# Substitutions in a minibinder against RimP

The starting design was a 94-residue minibinder modelled against ribosome maturation factor RimP from a Bacteroidales bacterium. Its second strand paired with a target strand, and nearby side chains covered a helical surface.

Target sequence: MKEKLLKIASEAPLKKKFEIIEITESKGNGYTIYIESLEGILIDDCAAMSKYIFEQLPEDTNIELTVSSAGIDKPLRAPIQFQKNIGRKIEVKTTDGKKHIGTLTNYNKESLTLQIEGKNKTTKELVLEQNIIKQVKVKLF

Starting design: GELRIDLEDLRDWPHIVTLRRDEDGVLPSFEMVDPEGRRSEVRDMRIDLSSDVFTGEAIASAPDSGERRRARVTLDLDESTLILRWLDGAPLSQ

Folding the sequences together gives this model.
Amino acid sequence: MKEKLLKIASEAPLKKKFEIIEITESKGNGYTIYIESLEGILIDDCAAMSKYIFEQLPEDTNIELTVSSAGIDKPLRAPIQFQKNIGRKIEVKTTDGKKHIGTLTNYNKESLTLQIEGKNKTTKELVLEQNIIKQVKVKLF
Amino acid sequence: GELRIDLEDLRDWPHIVTLRRDEDGVLPSFEMVDPEGRRSEVRDMRIDLSSDVFTGEAIASAPDSGERRRARVTLDLDESTLILRWLDGAPLSQ
């Protein structure tokens, strides 16, 4: 079922470009599909996706389907989520337990780059390798 | 009266839609969670597969007073607009 949902969801004719971040499975034939877009995912996008999926499934299909955006208060995981947040203030927790706060200026498979404000209005770049990164979140006001 | 919400103003918050099928058909529910963790649940929704409009009822907070009141909710899937039309009745406490 999970693979079938992935195929159907990937073909959904949403009005914005999107990516499927994750499909999780729960007891009782429950499935949650997390989607993301550079334009942002809103509840009408989630509704359109869920409607499309149910239209493609047989009428006797007995599942509970949840389609969700991740929300800005959740950790960033997929490349599109990092790309969406270039220019925003983020918090990076590294494997050594340290936290780094700065503006995300670049992201790729090997590393991410923060612009950190120093004293006296100076700035510096911090490049953090992906292998030492434990968690990344957007820093809200 | 009615309240029109541009969903772009809520883009940073989680948006969640759940559908399930039972003997009465497809039963949608959806919720949005604001920064204070308040939920707006919509029930008695109808899905018309030939229409891009979900409708239902929710208990929502009026923007000026914070009074919780019943509202008819309309979600237009093409317009990214949530419309709440307040229903008559006493405000709920909270």

Binder His15, Val17 and Leu19 formed backbone hydrogen bonds with target Ser69, Val67 and Leu65. Binder Leu7, His15, Val17, Phe30, Met32 and Leu75 surrounded target Ile43, while loops reached target Lys51 and Arg88. All structures and binding changes were computed, not measured in a laboratory. Each variant was made from and compared with the template, meaning the best design so far.

1. With leucine 7 to tyrosine and leucine 49 to valine, the binder was predicted to underperform the template. Binder Leu7 had rested against target Leu42, Ile43 and Asp44, and binder Leu49 against target Lys51 and Glu55. The variant could not be placed reliably, so a poorer fit at either site remained conjecture.

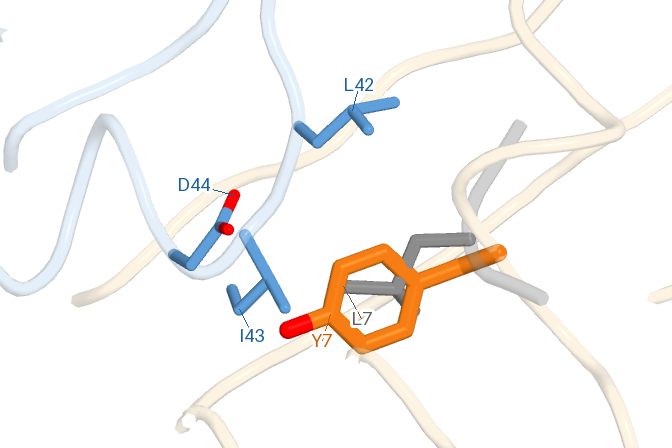
Leucine 7 to tyrosine, with the old side chain gray, the new one orange, and target Leu42, Ile43 and Asp44 blue. Each close-up shows one of several predicted models, with close polar atoms joined by dashes; the description keeps to bonds found in a majority of the models.

2. Applied together, aspartate 12 to methionine and serine 51 to tryptophan were predicted to be detrimental to binding. Binder Asp12 had formed a salt bridge with target Arg88, and the backbone of binder Ser51 had bonded to target Lys51. Methionine cannot form that bridge, a plausible cost, although the new pose was uncertain.

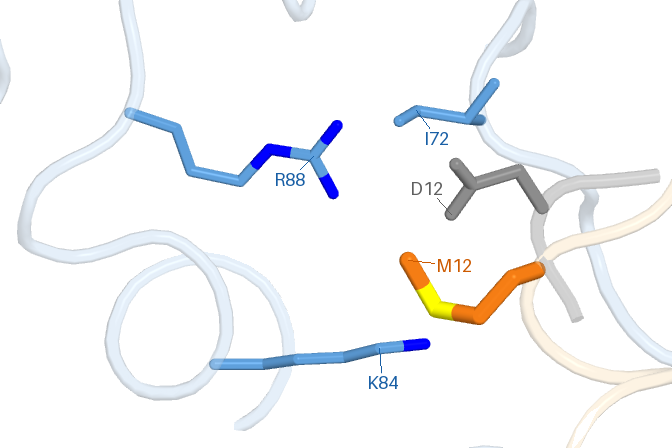
Aspartate 12 to methionine, overlaid on the template pose near target Ile72, Lys84 and Arg88.

3. Predicted affinity after aspartate 48 to tryptophan and aspartate 76 to tyrosine stood below that of the template. Binder Asp48 had only grazed target Lys51, and binder Asp76 had no persistent target partner. These contacts did not explain the loss, and no dependable pose emerged.

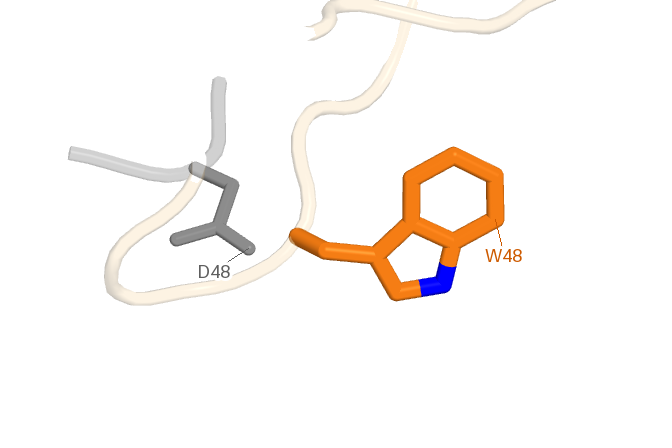
Aspartate 48 to tryptophan, overlaid on the template pose, with no target residue close enough to draw.

4. For the binder carrying histidine 15 to tyrosine and serine 51 to aspartate, modelled association was disfavored relative to the template. Binder His15 had lain against target Leu42 and Ile43 and hydrogen-bonded to the latter's backbone. A longer tyrosine might not reproduce that bond, but the variant's contacts were unresolved.

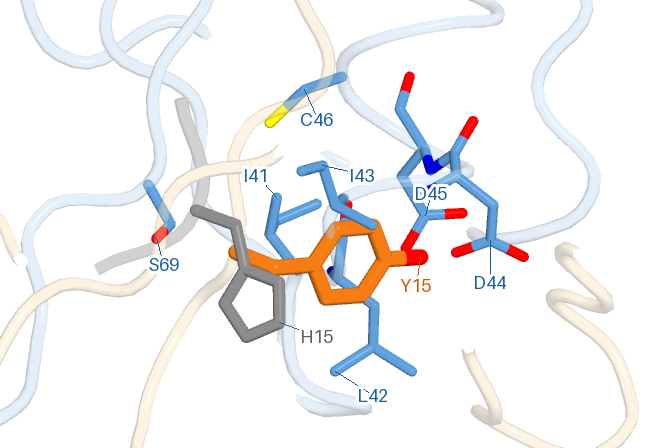
Histidine 15 to tyrosine, overlaid on the template pose near target Leu42, Ile43 and Ser69.

5. In this binder, aspartate 12 to asparagine with leucine 77 to phenylalanine reduced predicted binding. Asparagine removed the charge facing target Arg88, while phenylalanine enlarged a residue that had touched target Asp44 and Ala48. Either could have mattered, and the model gave no trustworthy placement.

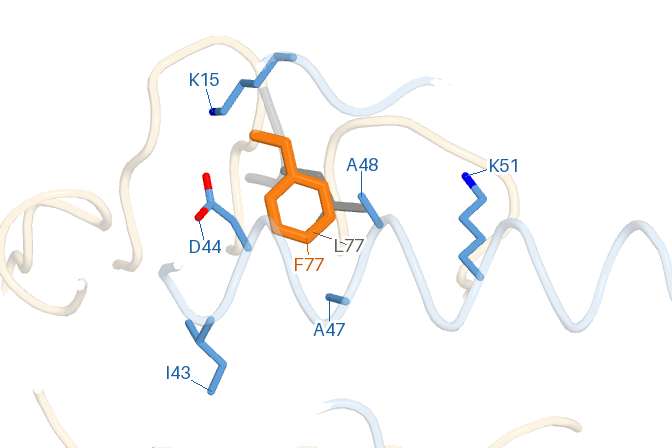
Leucine 77 to phenylalanine, overlaid on the template pose near target Lys15, Asp44 and Ala48.

6. Valine 17 to isoleucine with aspartate 48 to glutamate was expected to leave affinity about intact. Binder Val17 had contacted target Ile43, Cys46 and Ala47. Both substitutions conserved side-chain character, which may explain the tolerance, though the pose was uncertain. Neither was carried forward.

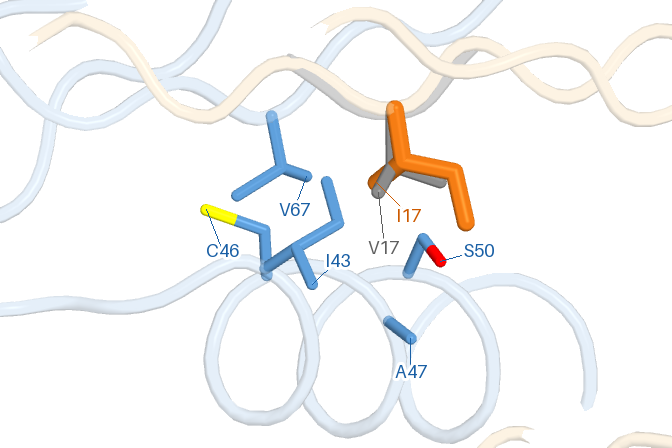
Valine 17 to isoleucine, beside target Ile43, Cys46, Ala47 and Val67.

7. With aspartate 12 to phenylalanine and leucine 49 to tyrosine, the binder was predicted to perform worse than the template. Aromatic rings replaced both the acidic partner of target Arg88 and the leucine against target Lys51 and Glu55. Lost charge pairing or crowding was possible, but the rings could not be located with confidence.

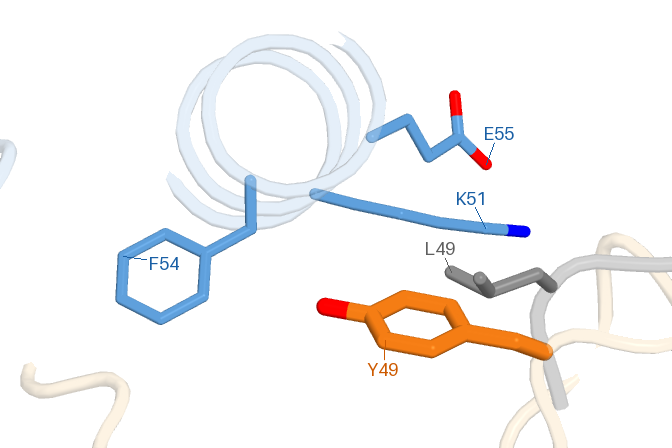
Leucine 49 to tyrosine, overlaid on the template pose near target Lys51, Phe54 and Glu55.

8. Applied to the template, valine 26 to alanine and leucine 49 to alanine were predicted to harm binding. Binder Val26 had lightly touched target Phe54, on the helix also met by binder Leu49. Shortening both probably reduced nonpolar coverage there, though no reliable pose confirmed this.

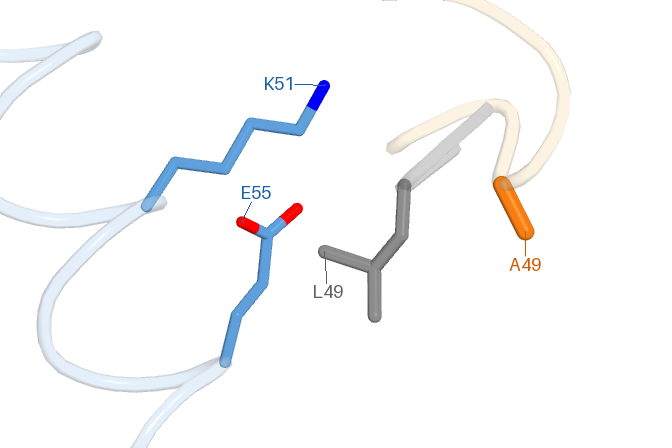
Leucine 49 to alanine, overlaid on the template pose near target Lys51 and Glu55.

9. Computed affinity after histidine 15 to tyrosine and aspartate 78 to glutamate fell below the template's. Binder Asp78 had made only marginal contact with target Lys15, and the new arrangement was unresolved. This second loss involving Tyr15 suggested that histidine suited the site, although neither variant isolated that substitution.

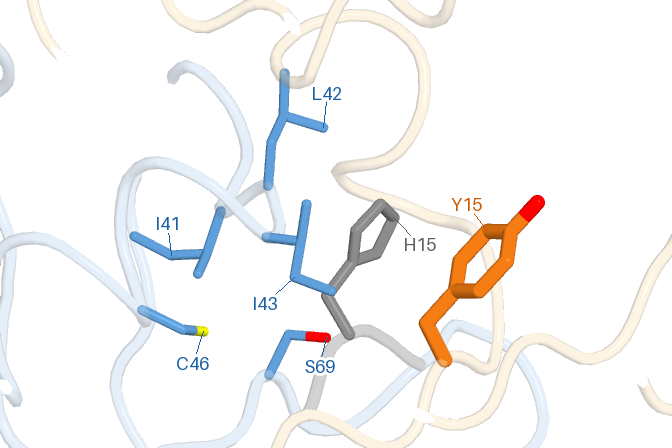
Histidine 15 to tyrosine, overlaid on the template pose near target Ile41, Leu42, Ile43 and Ser69.

10. For the binder carrying aspartate 12 to asparagine and serine 80 to aspartate, predicted association was less favorable than for the template. Binder Ser80 had hydrogen-bonded to target Lys15 and Asp44. The pose was uncertain, but repulsion from Asp44 could have compounded the loss of charge opposite target Arg88.

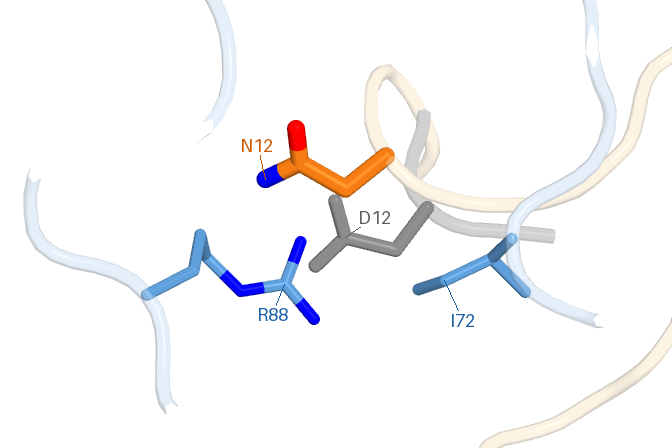
Aspartate 12 to asparagine, beside target Ile72 and Arg88.

11. In this binder, arginine 21 to lysine with serine 80 to asparagine weakened modelled binding. Binder Arg21 had lain against target Phe54 and Glu59, bonding to the latter's backbone. Lysine kept the charge but lacked the flat guanidinium group. Without a dependable pose, the relevance of that difference was unclear.

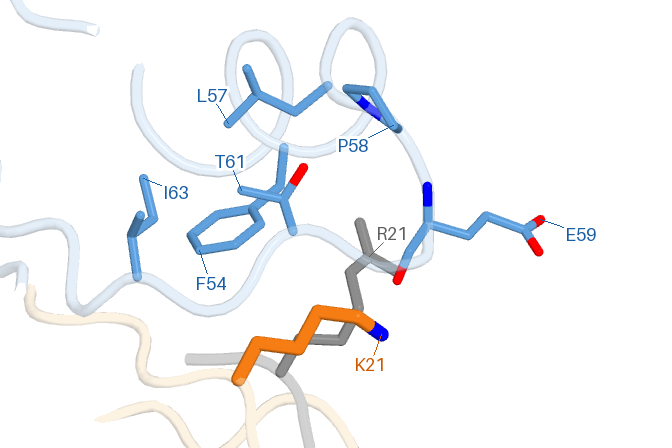
Arginine 21 to lysine, beside target Phe54, Glu59 and Thr61.

12. Arginine 21 to tyrosine with phenylalanine 54 to leucine was expected to lower affinity. The binder's own Phe54 had covered target Ala47 and Lys51, and leucine offered less surface. That reduction or the loss of arginine might have been responsible, but the variant's placement was unclear. The starting design remained the template.

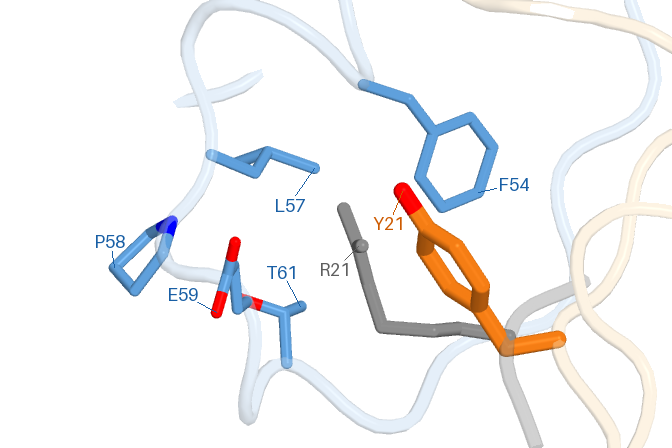
Arginine 21 to tyrosine, beside target Phe54, Pro58 and Glu59.

13. With proline 28 to phenylalanine and serine 50 to glycine, the binder was predicted to outperform the template by a wide margin. Neither original residue had steadily contacted the target. Binder Phe28 only brushed target Ala47, and Gly50 only skimmed target Lys51 and Glu55. Elsewhere, binder Ile16 gained contact with target Ser68, and binder Leu49 with target Phe54. Binder Ser51 and Asp52 lost their hydrogen bond and salt bridge to target Lys51, and binder Leu77 left target Ala48.

The benefit was therefore probably indirect. Replacing proline may have regularized the third strand, while glycine may have let the loop settle against the helix. Their contributions could not be separated, and both were carried forward.

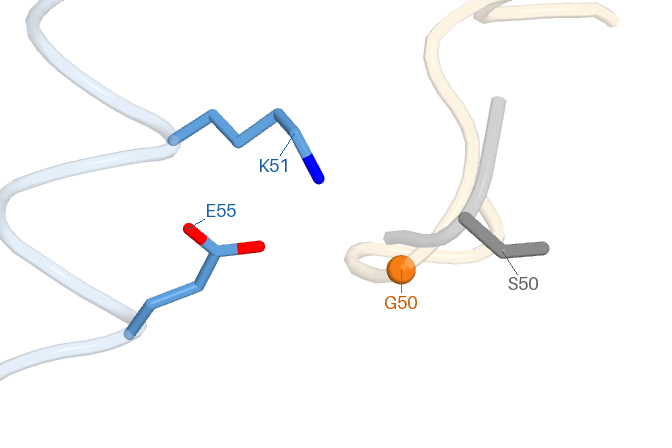
Serine 50 to glycine, beside target Lys51 and Glu55.

14. Applied to the new template, arginine 4 to valine and proline 14 to glutamate were predicted to benefit binding. Binder position 4 had no steady target contact before or after, and Glu14 touched target Gly71 as proline had. Binder Pro35, however, gained contacts with target Ile72, Asp73 and Leu140. Valine suits strands and proline often distorts them, so either substitution might have adjusted the sheet. Both entered the template.

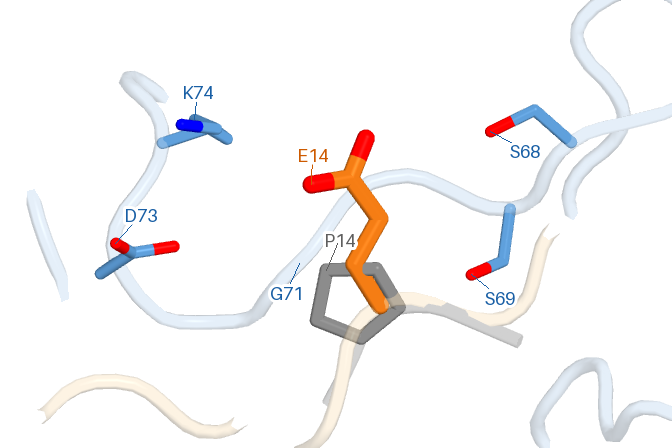
Proline 14 to glutamate, beside target Gly71, Asp73 and Lys74.

15. Predicted affinity after histidine 15 to threonine and valine 17 to tryptophan stood far below the template's. Strand pairing persisted and binder Trp17 added a hydrogen bond to target Ser50, but Thr15 lacked histidine's bond to the target Ile43 backbone. Binder Leu7 also left target Leu42, Val26 left target Phe54, and Asp12 lost its backbone bond to target Ile72. These scattered losses suggested that the altered central strand had shifted the surrounding interface.

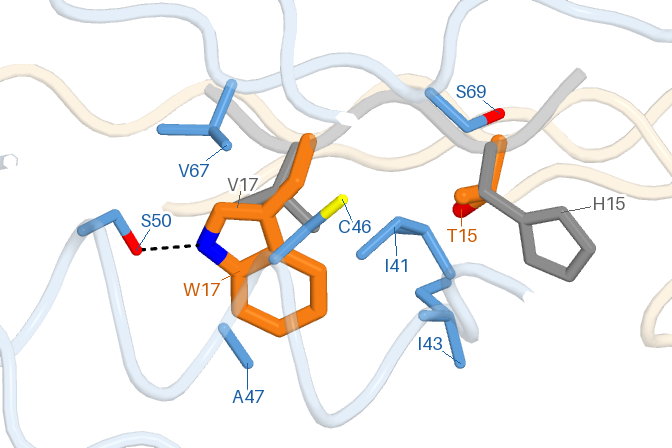
Histidine 15 to threonine and valine 17 to tryptophan, beside target Ile43, Ser50, Val67 and Ser69.

16. For the binder carrying proline 35 to histidine and leucine 77 to asparagine, modelled association was on par with the template. Binder His35 kept contact with target Leu140 but not Ile72 or Asp73. Binder Asn77 traded contact with target Ala47 for hydrogen bonds to target Asp44 and Lys15, while binder Asp78 lost its bond to that lysine. Gains and losses may have cancelled, and neither substitution was kept.

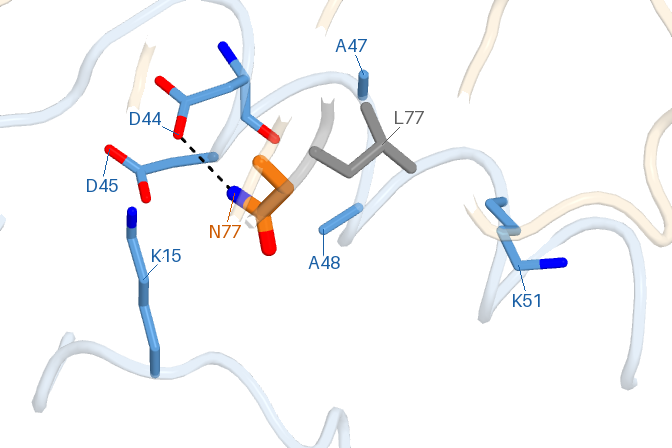
Leucine 77 to asparagine, beside target Lys15, Asp44 and Ala47.

17. In this binder, leucine 49 to proline with leucine 75 to phenylalanine reduced predicted binding. Binder Pro49 kept the backbone bond to target Lys51 but lost leucine's packing against target Lys51, Phe54 and Glu55. Binder Phe75 added contact with target Ala47. Elsewhere, binder Leu7, Ile16 and Pro35 lost contacts, and Glu14 approached the like-charged target Asp73. The losses apparently outweighed the gains, and the template was retained.

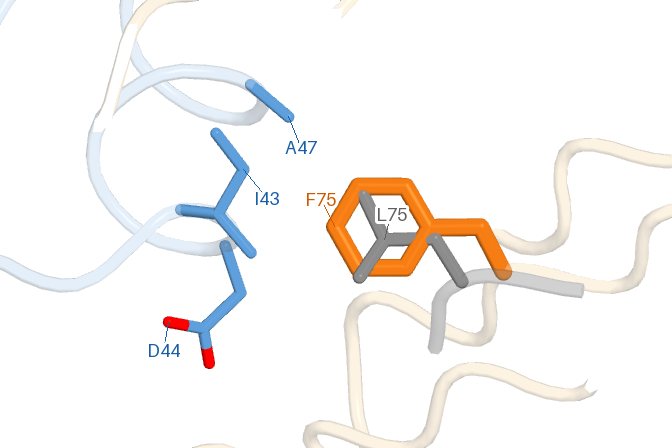
Leucine 75 to phenylalanine, beside target Ile43, Asp44 and Ala47.

The best design was variant 14, combining arginine 4 to valine, proline 14 to glutamate, proline 28 to phenylalanine and serine 50 to glycine. Its interface was modelled with confidence, and its predicted binding was far better than the starting design's.

Final design: GELVIDLEDLRDWEHIVTLRRDEDGVLFSFEMVDPEGRRSEVRDMRIDLGSDVFTGEAIASAPDSGERRRARVTLDLDESTLILRWLDGAPLSQ

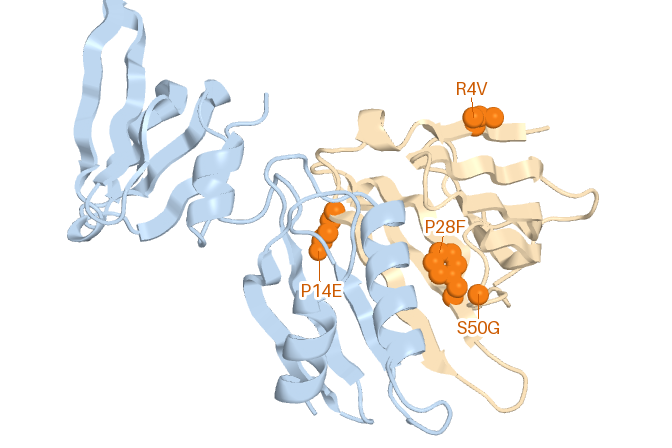
The final complex, with the target pale blue, the binder pale orange and side chains that differ from the start as orange spheres.

Overall, the predictions favored a binder strand paired with target Leu65, Val67 and Ser69, carrying histidine at 15, a compact branched residue at 17 and leucine at 19. Nonpolar binder residues at 7, 30, 32 and 75 enclosed target Ile43, while binder Leu49 and Phe54 covered the adjoining helix. At the edges, the favored design kept binder Asp12 opposite target Arg88 and binder Arg21 against target Phe54 and Glu59.

Predicted gains came from pairs that replaced strand prolines and left these side chains alone. The predictions disfavored variants that removed the charge at binder position 12, replaced His15, Arg21 or Leu49, or put tryptophan at 17. Because every substitution was made in a pair, these single-position preferences remained inferences.